# Fitting a nanobody to ORF86

How do you bind a surface where acids, bases and hydrocarbon lie side by side? That is the problem posed by this site on ORF86, a protein from Gammaproteobacteria. Its strands and loops mix glutamates and arginines with isoleucines, valines and tyrosines, and covering the nonpolar groups risks taking water away from the charged ones.

Here is the target: MSSCRVFEGRRYEVIFGSDVQRNGVYLELSDRTDAVIEILAEVFFYDEVGKVVFNTYKEGIPFQLIHWLVESATKEGWPITWPEL

And here is our starting binder, a nanobody of 117 residues: QVQLQESGGGLVQPGGSLRLSCAASGSISSNYYAGWYRQAPGKQREPVAISLRNGETSYAEPVKGRFTISRDNAQNKVYLQMNSLKPEDTAVYYCWLFMPGVGSPSWGQGTQVTVSS

The two are predicted to dock like this:
Amino acid sequence: MSSCRVFEGRRYEVIFGSDVQRNGVYLELSDRTDAVIEILAEVFFYDEVGKVVFNTYKEGIPFQLIHWLVESATKEGWPITWPEL
Amino acid sequence: QVQLQESGGGLVQPGGSLRLSCAASGSISSNYYAGWYRQAPGKQREPVAISLRNGETSYAEPVKGRFTISRDNAQNKVYLQMNSLKPEDTAVYYCWLFMPGVGSPSWGQGTQVTVSS
Repeated sequence: MSSCRVFEGRRYEVIFGSDVQRNGVYLELSDRTDAVIEILAEVFFYDEVGKVVFNTYKEGIPFQLIHWLVESATKEGWPITWPEL
Repeated sequence: QVQLQESGGGLVQPGGSLRLSCAASGSISSNYYAGWYRQAPGKQREPVAISLRNGETSYAEPVKGRFTISRDNAQNKVYLQMNSLKPEDTAVYYCWLFMPGVGSPSWGQGTQVTVSS
């Protein structure tokens, strides 16, 4: 599962995957413009605890790409456990 | 912390083949990115190949069709099969490994590849 966008002349993808060792699933943002792919960020959902974390691997990621990654994660409908107030 | 050790470098004639191996030790998941960089004398270190955590691979343009990255998650090893070697492939080859959610990438010490007649 993946989706693509072009932003400011560069090609990006968001890819869904699973990580059995962390017991969760992720959406991964990559820059695919150049021959060797660059990994920018991930949103990771720990499904047993209902926690979502955001990991960045590059500085200076345009906000529009971060928004797209977060929006994509929202569409997955993960059952996030919110702390009580 | 993950420690990496490359092997399989050496001297080879143009048109020959080598298989580089990178052994990872320490605490490692199967959900990691791995890759190879190289550095020729007087040049900057450059990416050669990457293996994404979903198994997808990508290659620098000068090596496409000649080099193949692969990995064996059961043995915590990453390989670079290098075919049709050319003198311009002469460099120190470094493996690297990166686990999502863990700090900086780990790098090996490098293995020399020399292609000359």

Every structure and outcome we discuss is computed, so any effect on binding is a prediction, not a measurement. Numbering runs sequentially along each chain and follows no antibody scheme. We make each change in the binder and compare the variant with the parent sequence, meaning the best design up to that point.

## Tyr33 to His

We begin in CDR1 with Tyr33 to His, which outperforms the starting sequence in silico. Tyrosine hydrogen-bonds to the target's Glu28 and rests against both that residue and Ile39. Histidine keeps the bond and the Ile39 contact, while the binder's Pro100 gains contact with target Tyr57. Perhaps the smaller ring reaches the acid with less crowding. His33 joins the parent sequence.

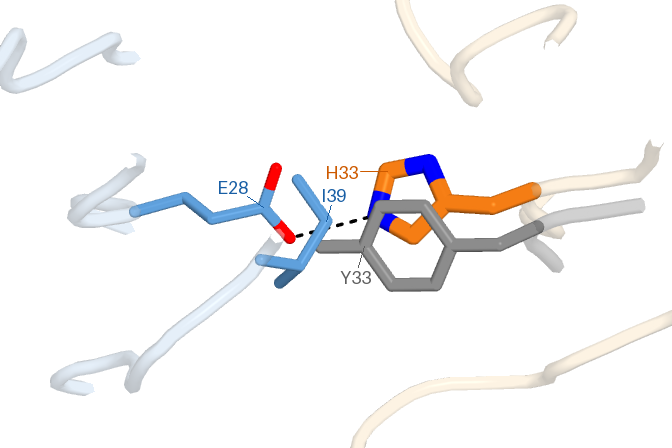
Tyr33 to His beside target Glu28 and Ile39, with the old side chain gray, the new one orange and target residues blue. Only one of the repeated predictions is pictured each time, with dashes for its possible hydrogen bonds; the description keeps to bonds found in a majority of the models.

## Ile50 to Pro and Ser58 to Ala

In CDR2, Ile50 to Pro together with Ser58 to Ala scores below the parent sequence. Isoleucine lies against target Val36, whereas proline only grazes Ile37. Alanine still touches target Ile37 but lacks serine's hydroxyl, which bonds to that residue's backbone. Either loss could matter, and we keep neither change.

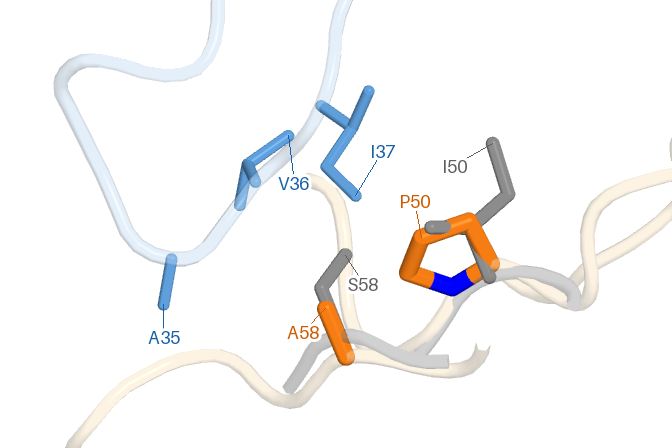
Ile50 to Pro and Ser58 to Ala near target Ala35, Val36 and Ile37.

## Glu56 to Gln

Glu56 to Gln, also in CDR2, underperforms by a wide margin in silico. Glutamate forms a salt bridge with the target's Arg32; the neutral amide merely brushes Glu13, Ile15 and Arg32. The side chains are nearly the same shape, so charge is the likely explanation.

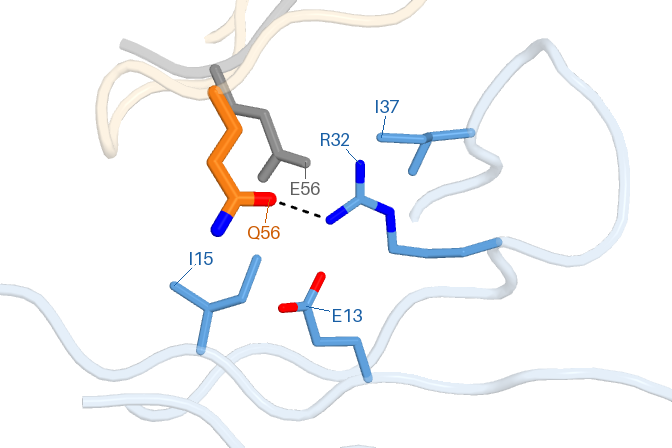
Glu56 to Gln with target Glu13, Ile15, Arg32 and Ile37.

## Ser58 to Val

On its own, Ser58 to Val scores below the parent sequence. Valine touches target Ile37 but cannot replace serine's hydrogen bond to its backbone. Nearby contacts rearrange, and the binder's Leu52 comes away from target Ile37 and Ile39. Extra hydrocarbon seems a poor trade for the hydroxyl.

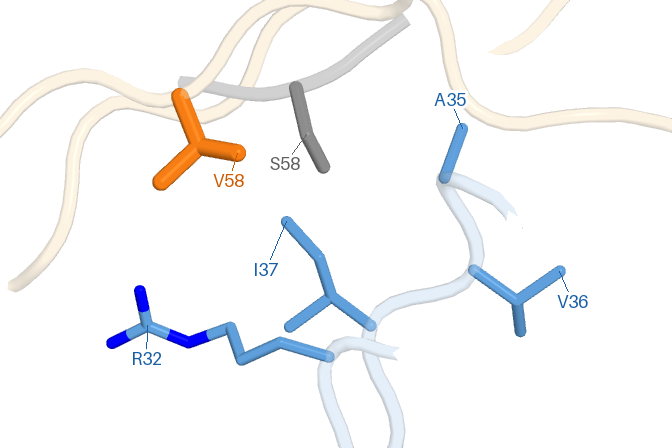
Ser58 to Val near target Arg32, Ala35, Val36 and Ile37.

## Tyr32 to Pro and His33 to Tyr

Combining Tyr32 to Pro with His33 to Tyr gives a variant that underperforms in silico. Binder position 32 has no lasting target contact either way, and Tyr33 bonds to target Glu28 as histidine does. However, the binder's Ser29, Asn31 and Pro100 lose packing. Our first comparison suggests that restoring tyrosine contributes, leaving proline's share unknown.

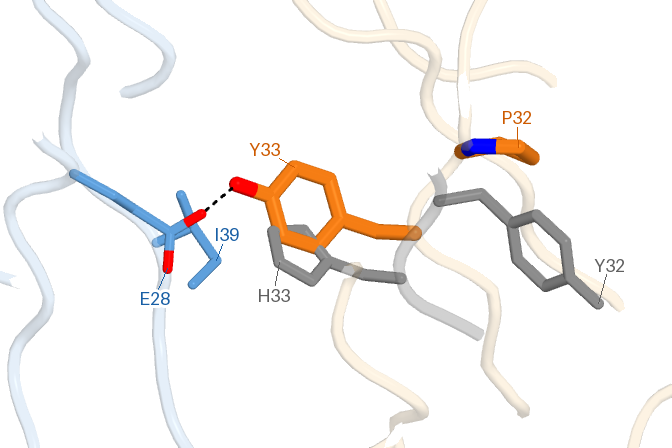
Tyr32 to Pro and His33 to Tyr, with target Glu28 and Ile39.

## Asn31 to Asp and Met99 to Asn

Asn31 to Asp in CDR1, paired with Met99 to Asn in CDR3, scores far below the parent sequence. Asn31 bonds to the backbone of target Ser18 and lies against Asp19. Aspartate bonds instead to the backbone of target Val20 and Gln21, and puts a negative charge beside Asp19. Neither residue at binder position 99 holds a steady contact, but neighboring Pro100 loses its backbone bond to target Arg22. Repulsion is plausible, though we cannot separate the changes.

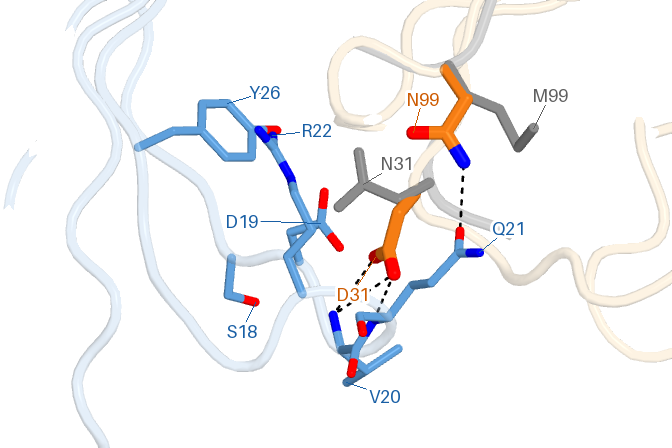
Asn31 to Asp and Met99 to Asn, with target Ser18 through Arg22 and Tyr26.

## Asn54 to Tyr

With Asn54 to Tyr, in CDR2, the variant underperforms in silico. Asparagine hardly reaches the target's Ile15 and Tyr26, while tyrosine settles against Ile15 and hydrogen-bonds to Glu28 and Arg32. That looks like a gain, so the contacts do not explain the result.

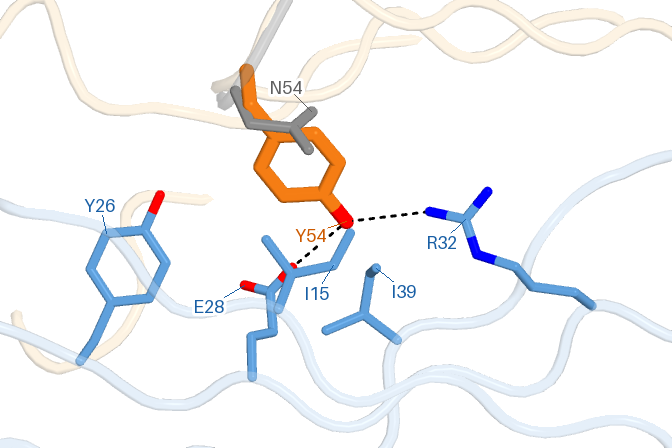
Asn54 to Tyr among target Ile15, Tyr26, Glu28, Arg32 and Ile39.

## Glu56 to Asp

Glu56 to Asp scores below the parent sequence. The charge survives, but the side chain is a methylene shorter: it loses the salt bridge to target Arg32 and only skims Ile15. Apparently this position needs reach as well as charge.

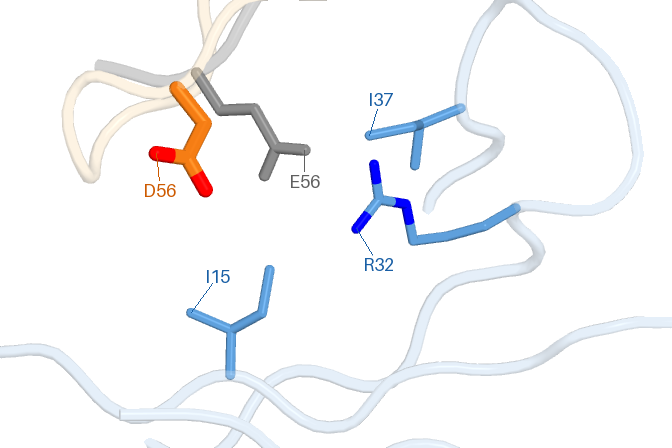
Glu56 to Asp with target Ile15, Arg32 and Ile37.

## Ile28 to Asp

In CDR1, Ile28 to Asp underperforms in silico. Neither side chain makes steady contact with the target. The binder's Pro100 does lose touch with target Tyr57, but the contacts offer no direct explanation.

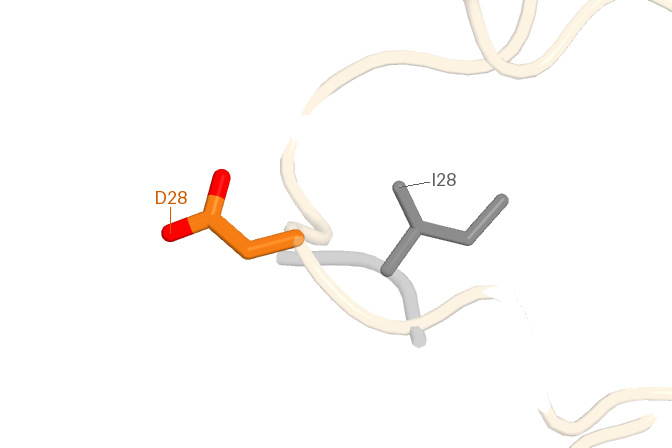
Ile28 to Asp, with no target residue close enough to draw.

## Phe98 to Ile

Phe98 to Ile, in CDR3, scores above the parent sequence. Both side chains lean on the target's Tyr57, so an aromatic partner appears unnecessary. The branched chain may fit more comfortably, but the contacts reveal no gain, and the binder's Pro100 even loses its contact with that tyrosine. We carry Ile98 forward alongside His33.

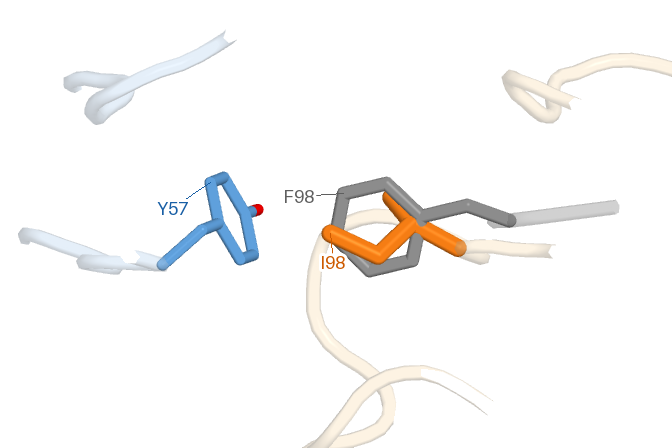
Phe98 to Ile against target Tyr57.

## Ser58 to Asp

Ser58 to Asp underperforms the updated parent sequence in silico. Aspartate trades serine's backbone bond at target Ile37 for a salt bridge with Arg32, and the binder shifts position. Its Tyr37 now meets target Ala35 and Val36, while its Pro47 and Ile50 leave Val36 and its Leu52 leaves Ile37. The new ion pair evidently fails to make up for what is displaced.

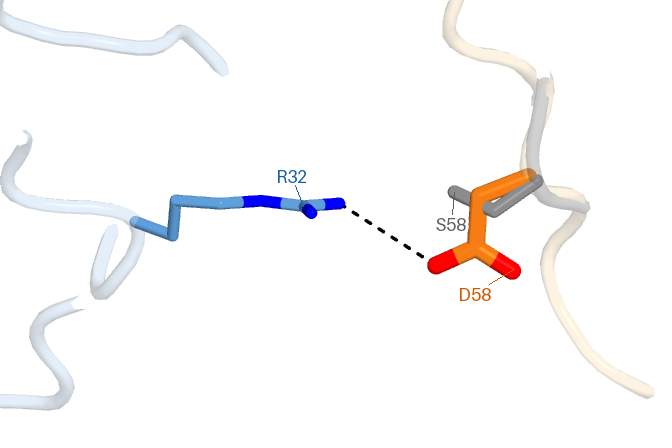
Ser58 to Asp with target Arg32, the old binder laid onto the new pose.

## Ile50 to Tyr

The Ile50 to Tyr variant scores below the parent sequence. Where isoleucine touches target Val36, tyrosine lies against Ile37 and bonds to the backbone of Asp34. The pose shifts here too, and the binder's Ser29, Asn31 and Pro47 lose packing. The ring may be too bulky for the original arrangement.

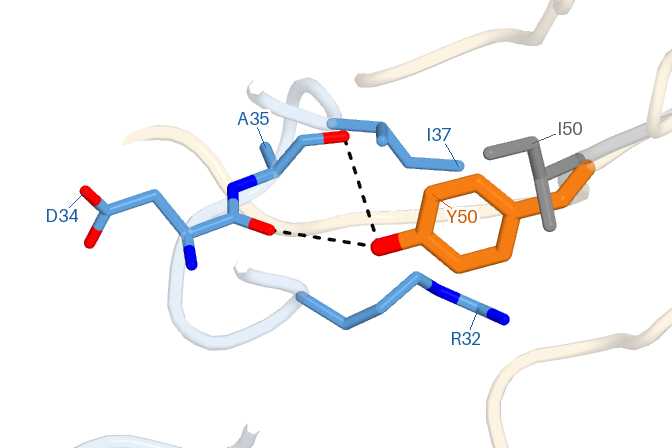
Ile50 to Tyr near target Arg32, Asp34, Ala35 and Ile37, the old binder laid onto the new pose.

## Arg53 to Asp

Arg53 to Asp, in CDR2, underperforms heavily in silico. Arginine lies along the target's Tyr26 and forms salt bridges with Glu28 and Glu42, despite the like charge of nearby Arg22. Aspartate retains just a glancing contact with Tyr26. Losing a long, positive side chain at this acidic patch probably outweighs the hydrogen bonds gained elsewhere.

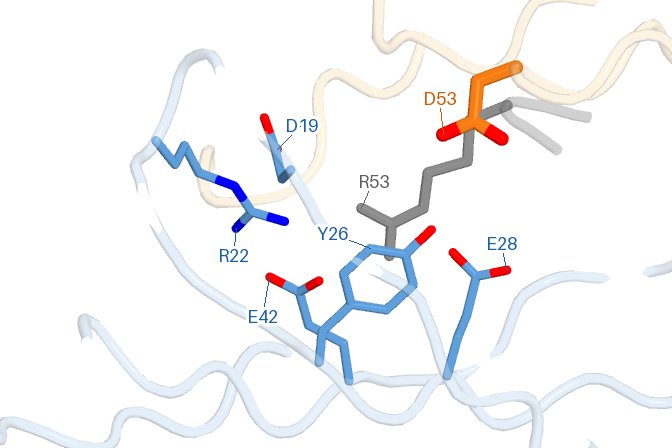
Arg53 to Asp with target Asp19, Arg22, Tyr26, Glu28 and Glu42.

## His33 to Leu

Changing His33 to Leu puts the variant far below the parent sequence in score. Leucine preserves the contact with target Ile39 but cannot hydrogen-bond to Glu28. Histidine and tyrosine both supply that bond and both fare better, suggesting that the acid needs a polar partner here.

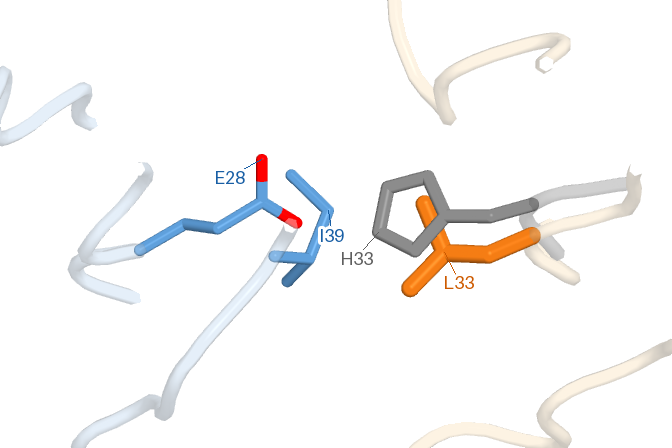
His33 to Leu beside target Glu28 and Ile39.

## Ser58 to Gly and Pro100 to Gln

Together, Ser58 to Gly and Pro100 to Gln underperform by a large margin in silico. Glycine gives up the bond to the backbone of target Ile37. In CDR3, glutamine touches target Tyr26 and Phe44 and bonds to Glu28, but proline's backbone bond to Arg22 disappears. The binder's Arg53 also loses its salt bridge with target Glu42. We cannot assign the drop to one change.

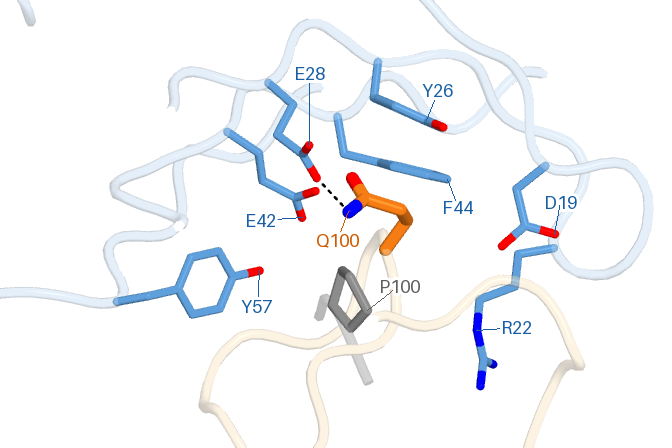
Pro100 to Gln among target Asp19, Arg22, Tyr26, Glu28, Glu42, Phe44 and Tyr57.

## Glu56 to Gln, with Ile98 in place

In this background, Glu56 to Gln scores below the parent sequence, though less sharply than before. Glutamine now hydrogen-bonds to target Arg32, which may soften the loss, but it lacks glutamate's salt bridge and its contact with target Ile37.

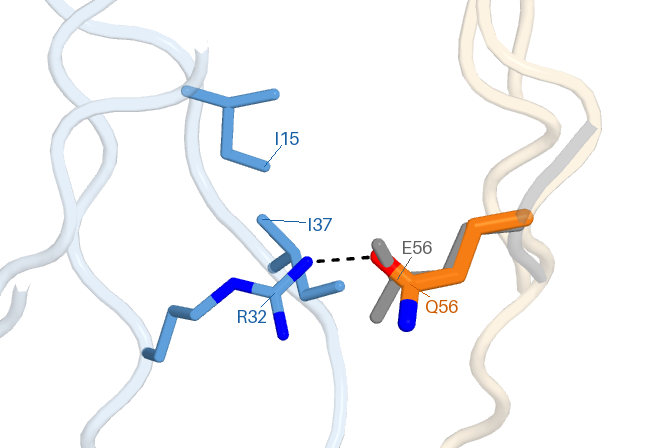
Glu56 to Gln with target Ile15, Arg32 and Ile37.

## Ser58 to Ala and Pro100 to Gly

Ser58 to Ala with Pro100 to Gly scores far below the parent sequence. Alanine again touches target Ile37 without bonding to its backbone. Gly100 loses the backbone bond to target Arg22, although the binder's Gly101 gains one to target Glu42. Glycine may also loosen CDR3, but the individual effects remain unresolved.

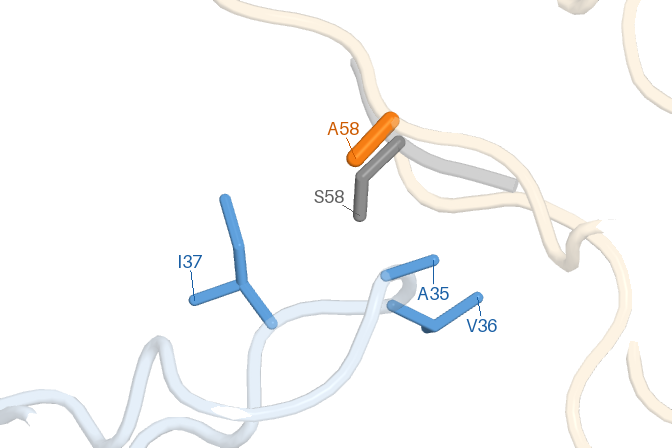
Ser58 to Ala near target Ala35, Val36 and Ile37.

## Ser29 to Gly and Ile50 to Met

The pairing of Ser29 to Gly with Ile50 to Met outperforms the parent sequence in silico. Both positions actually loosen their contacts, Gly29 with target Gln21 and Met50 with target Val36. Elsewhere, the binder's Asn31 gains a hydrogen bond to target Asp19, its Ser58 meets Val36, and its Pro100 returns to Tyr57. Added flexibility may let the binder settle, though neither change can take the credit alone. Both enter the parent sequence.

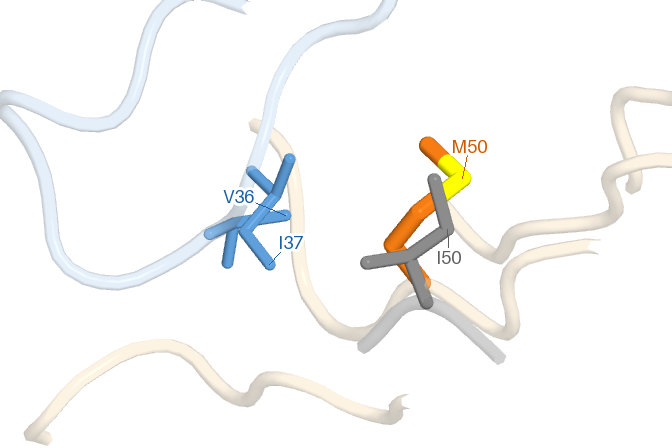
Ile50 to Met beside target Val36 and Ile37.

## Arg53 to Thr

Arg53 to Thr underperforms the new parent sequence severely in silico. Threonine makes no steady contact, so the salt bridges with target Glu28 and Glu42 and the packing on Tyr26 all vanish. Since a neutral residue suffers as aspartate does, the common cause is probably the loss of arginine's own interactions.

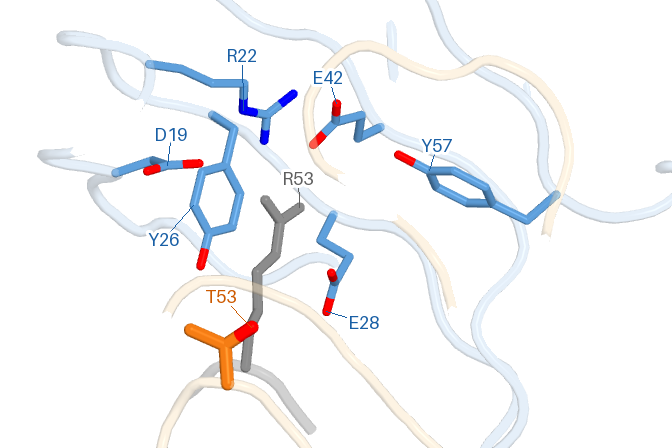
Arg53 to Thr with target Asp19, Arg22, Tyr26, Glu28, Glu42 and Tyr57.

## The resulting design

The best design overall combines Ser29 to Gly, Tyr33 to His, Ile50 to Met and Phe98 to Ile. It scores far above the starting sequence, and its interface is predicted with confidence.

Here is its sequence: QVQLQESGGGLVQPGGSLRLSCAASGSIGSNYHAGWYRQAPGKQREPVAMSLRNGETSYAEPVKGRFTISRDNAQNKVYLQMNSLKPEDTAVYYCWLIMPGVGSPSWGQGTQVTVSS

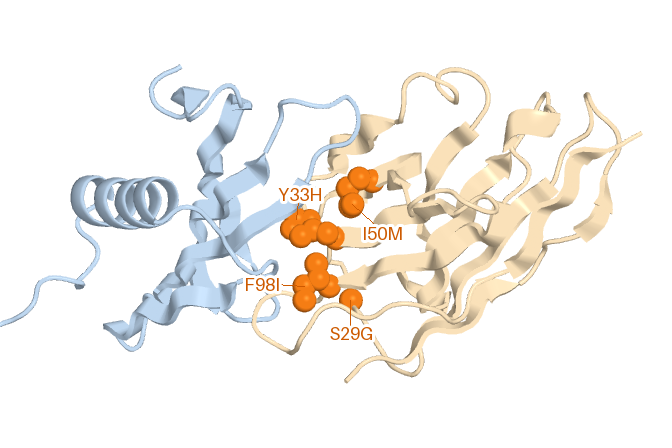
The final complex, with the target pale blue, the binder pale orange and the side chains that differ from the start as orange spheres.

## What this target wants from a binder

The predictions favor polar side chains of the right reach. At binder position 53, that means arginine, spanning target Glu28 and Glu42 while lying against Tyr26. At 56 it means glutamate, long enough to pair with target Arg32. Position 33 does best with a compact hydrogen-bonding ring, histidine, facing target Glu28 and Ile39. At 58, serine offers a small hydroxyl to the backbone of target Ile37, and every variant lacking it scores lower.

Around these, the modelled binder covers target Val36 with framework Pro47, Ile37 and Ile39 with Leu52, and Tyr57 with Ile98, which is favored over phenylalanine. Its Asn31 bonds to target Asp19 and its Pro100 backbone to target Arg22. Both look worth keeping, although, like Gly29 and Met50, they are tested only in paired changes.

The predictions argue against short side chains at binder position 53, a shortened or neutral one at 56, a purely nonpolar one at 33, tyrosine at 50 or 54, and probably an acid beside target Asp19. On this surface, a new contact is no guarantee of better predicted binding, especially when it displaces an existing one.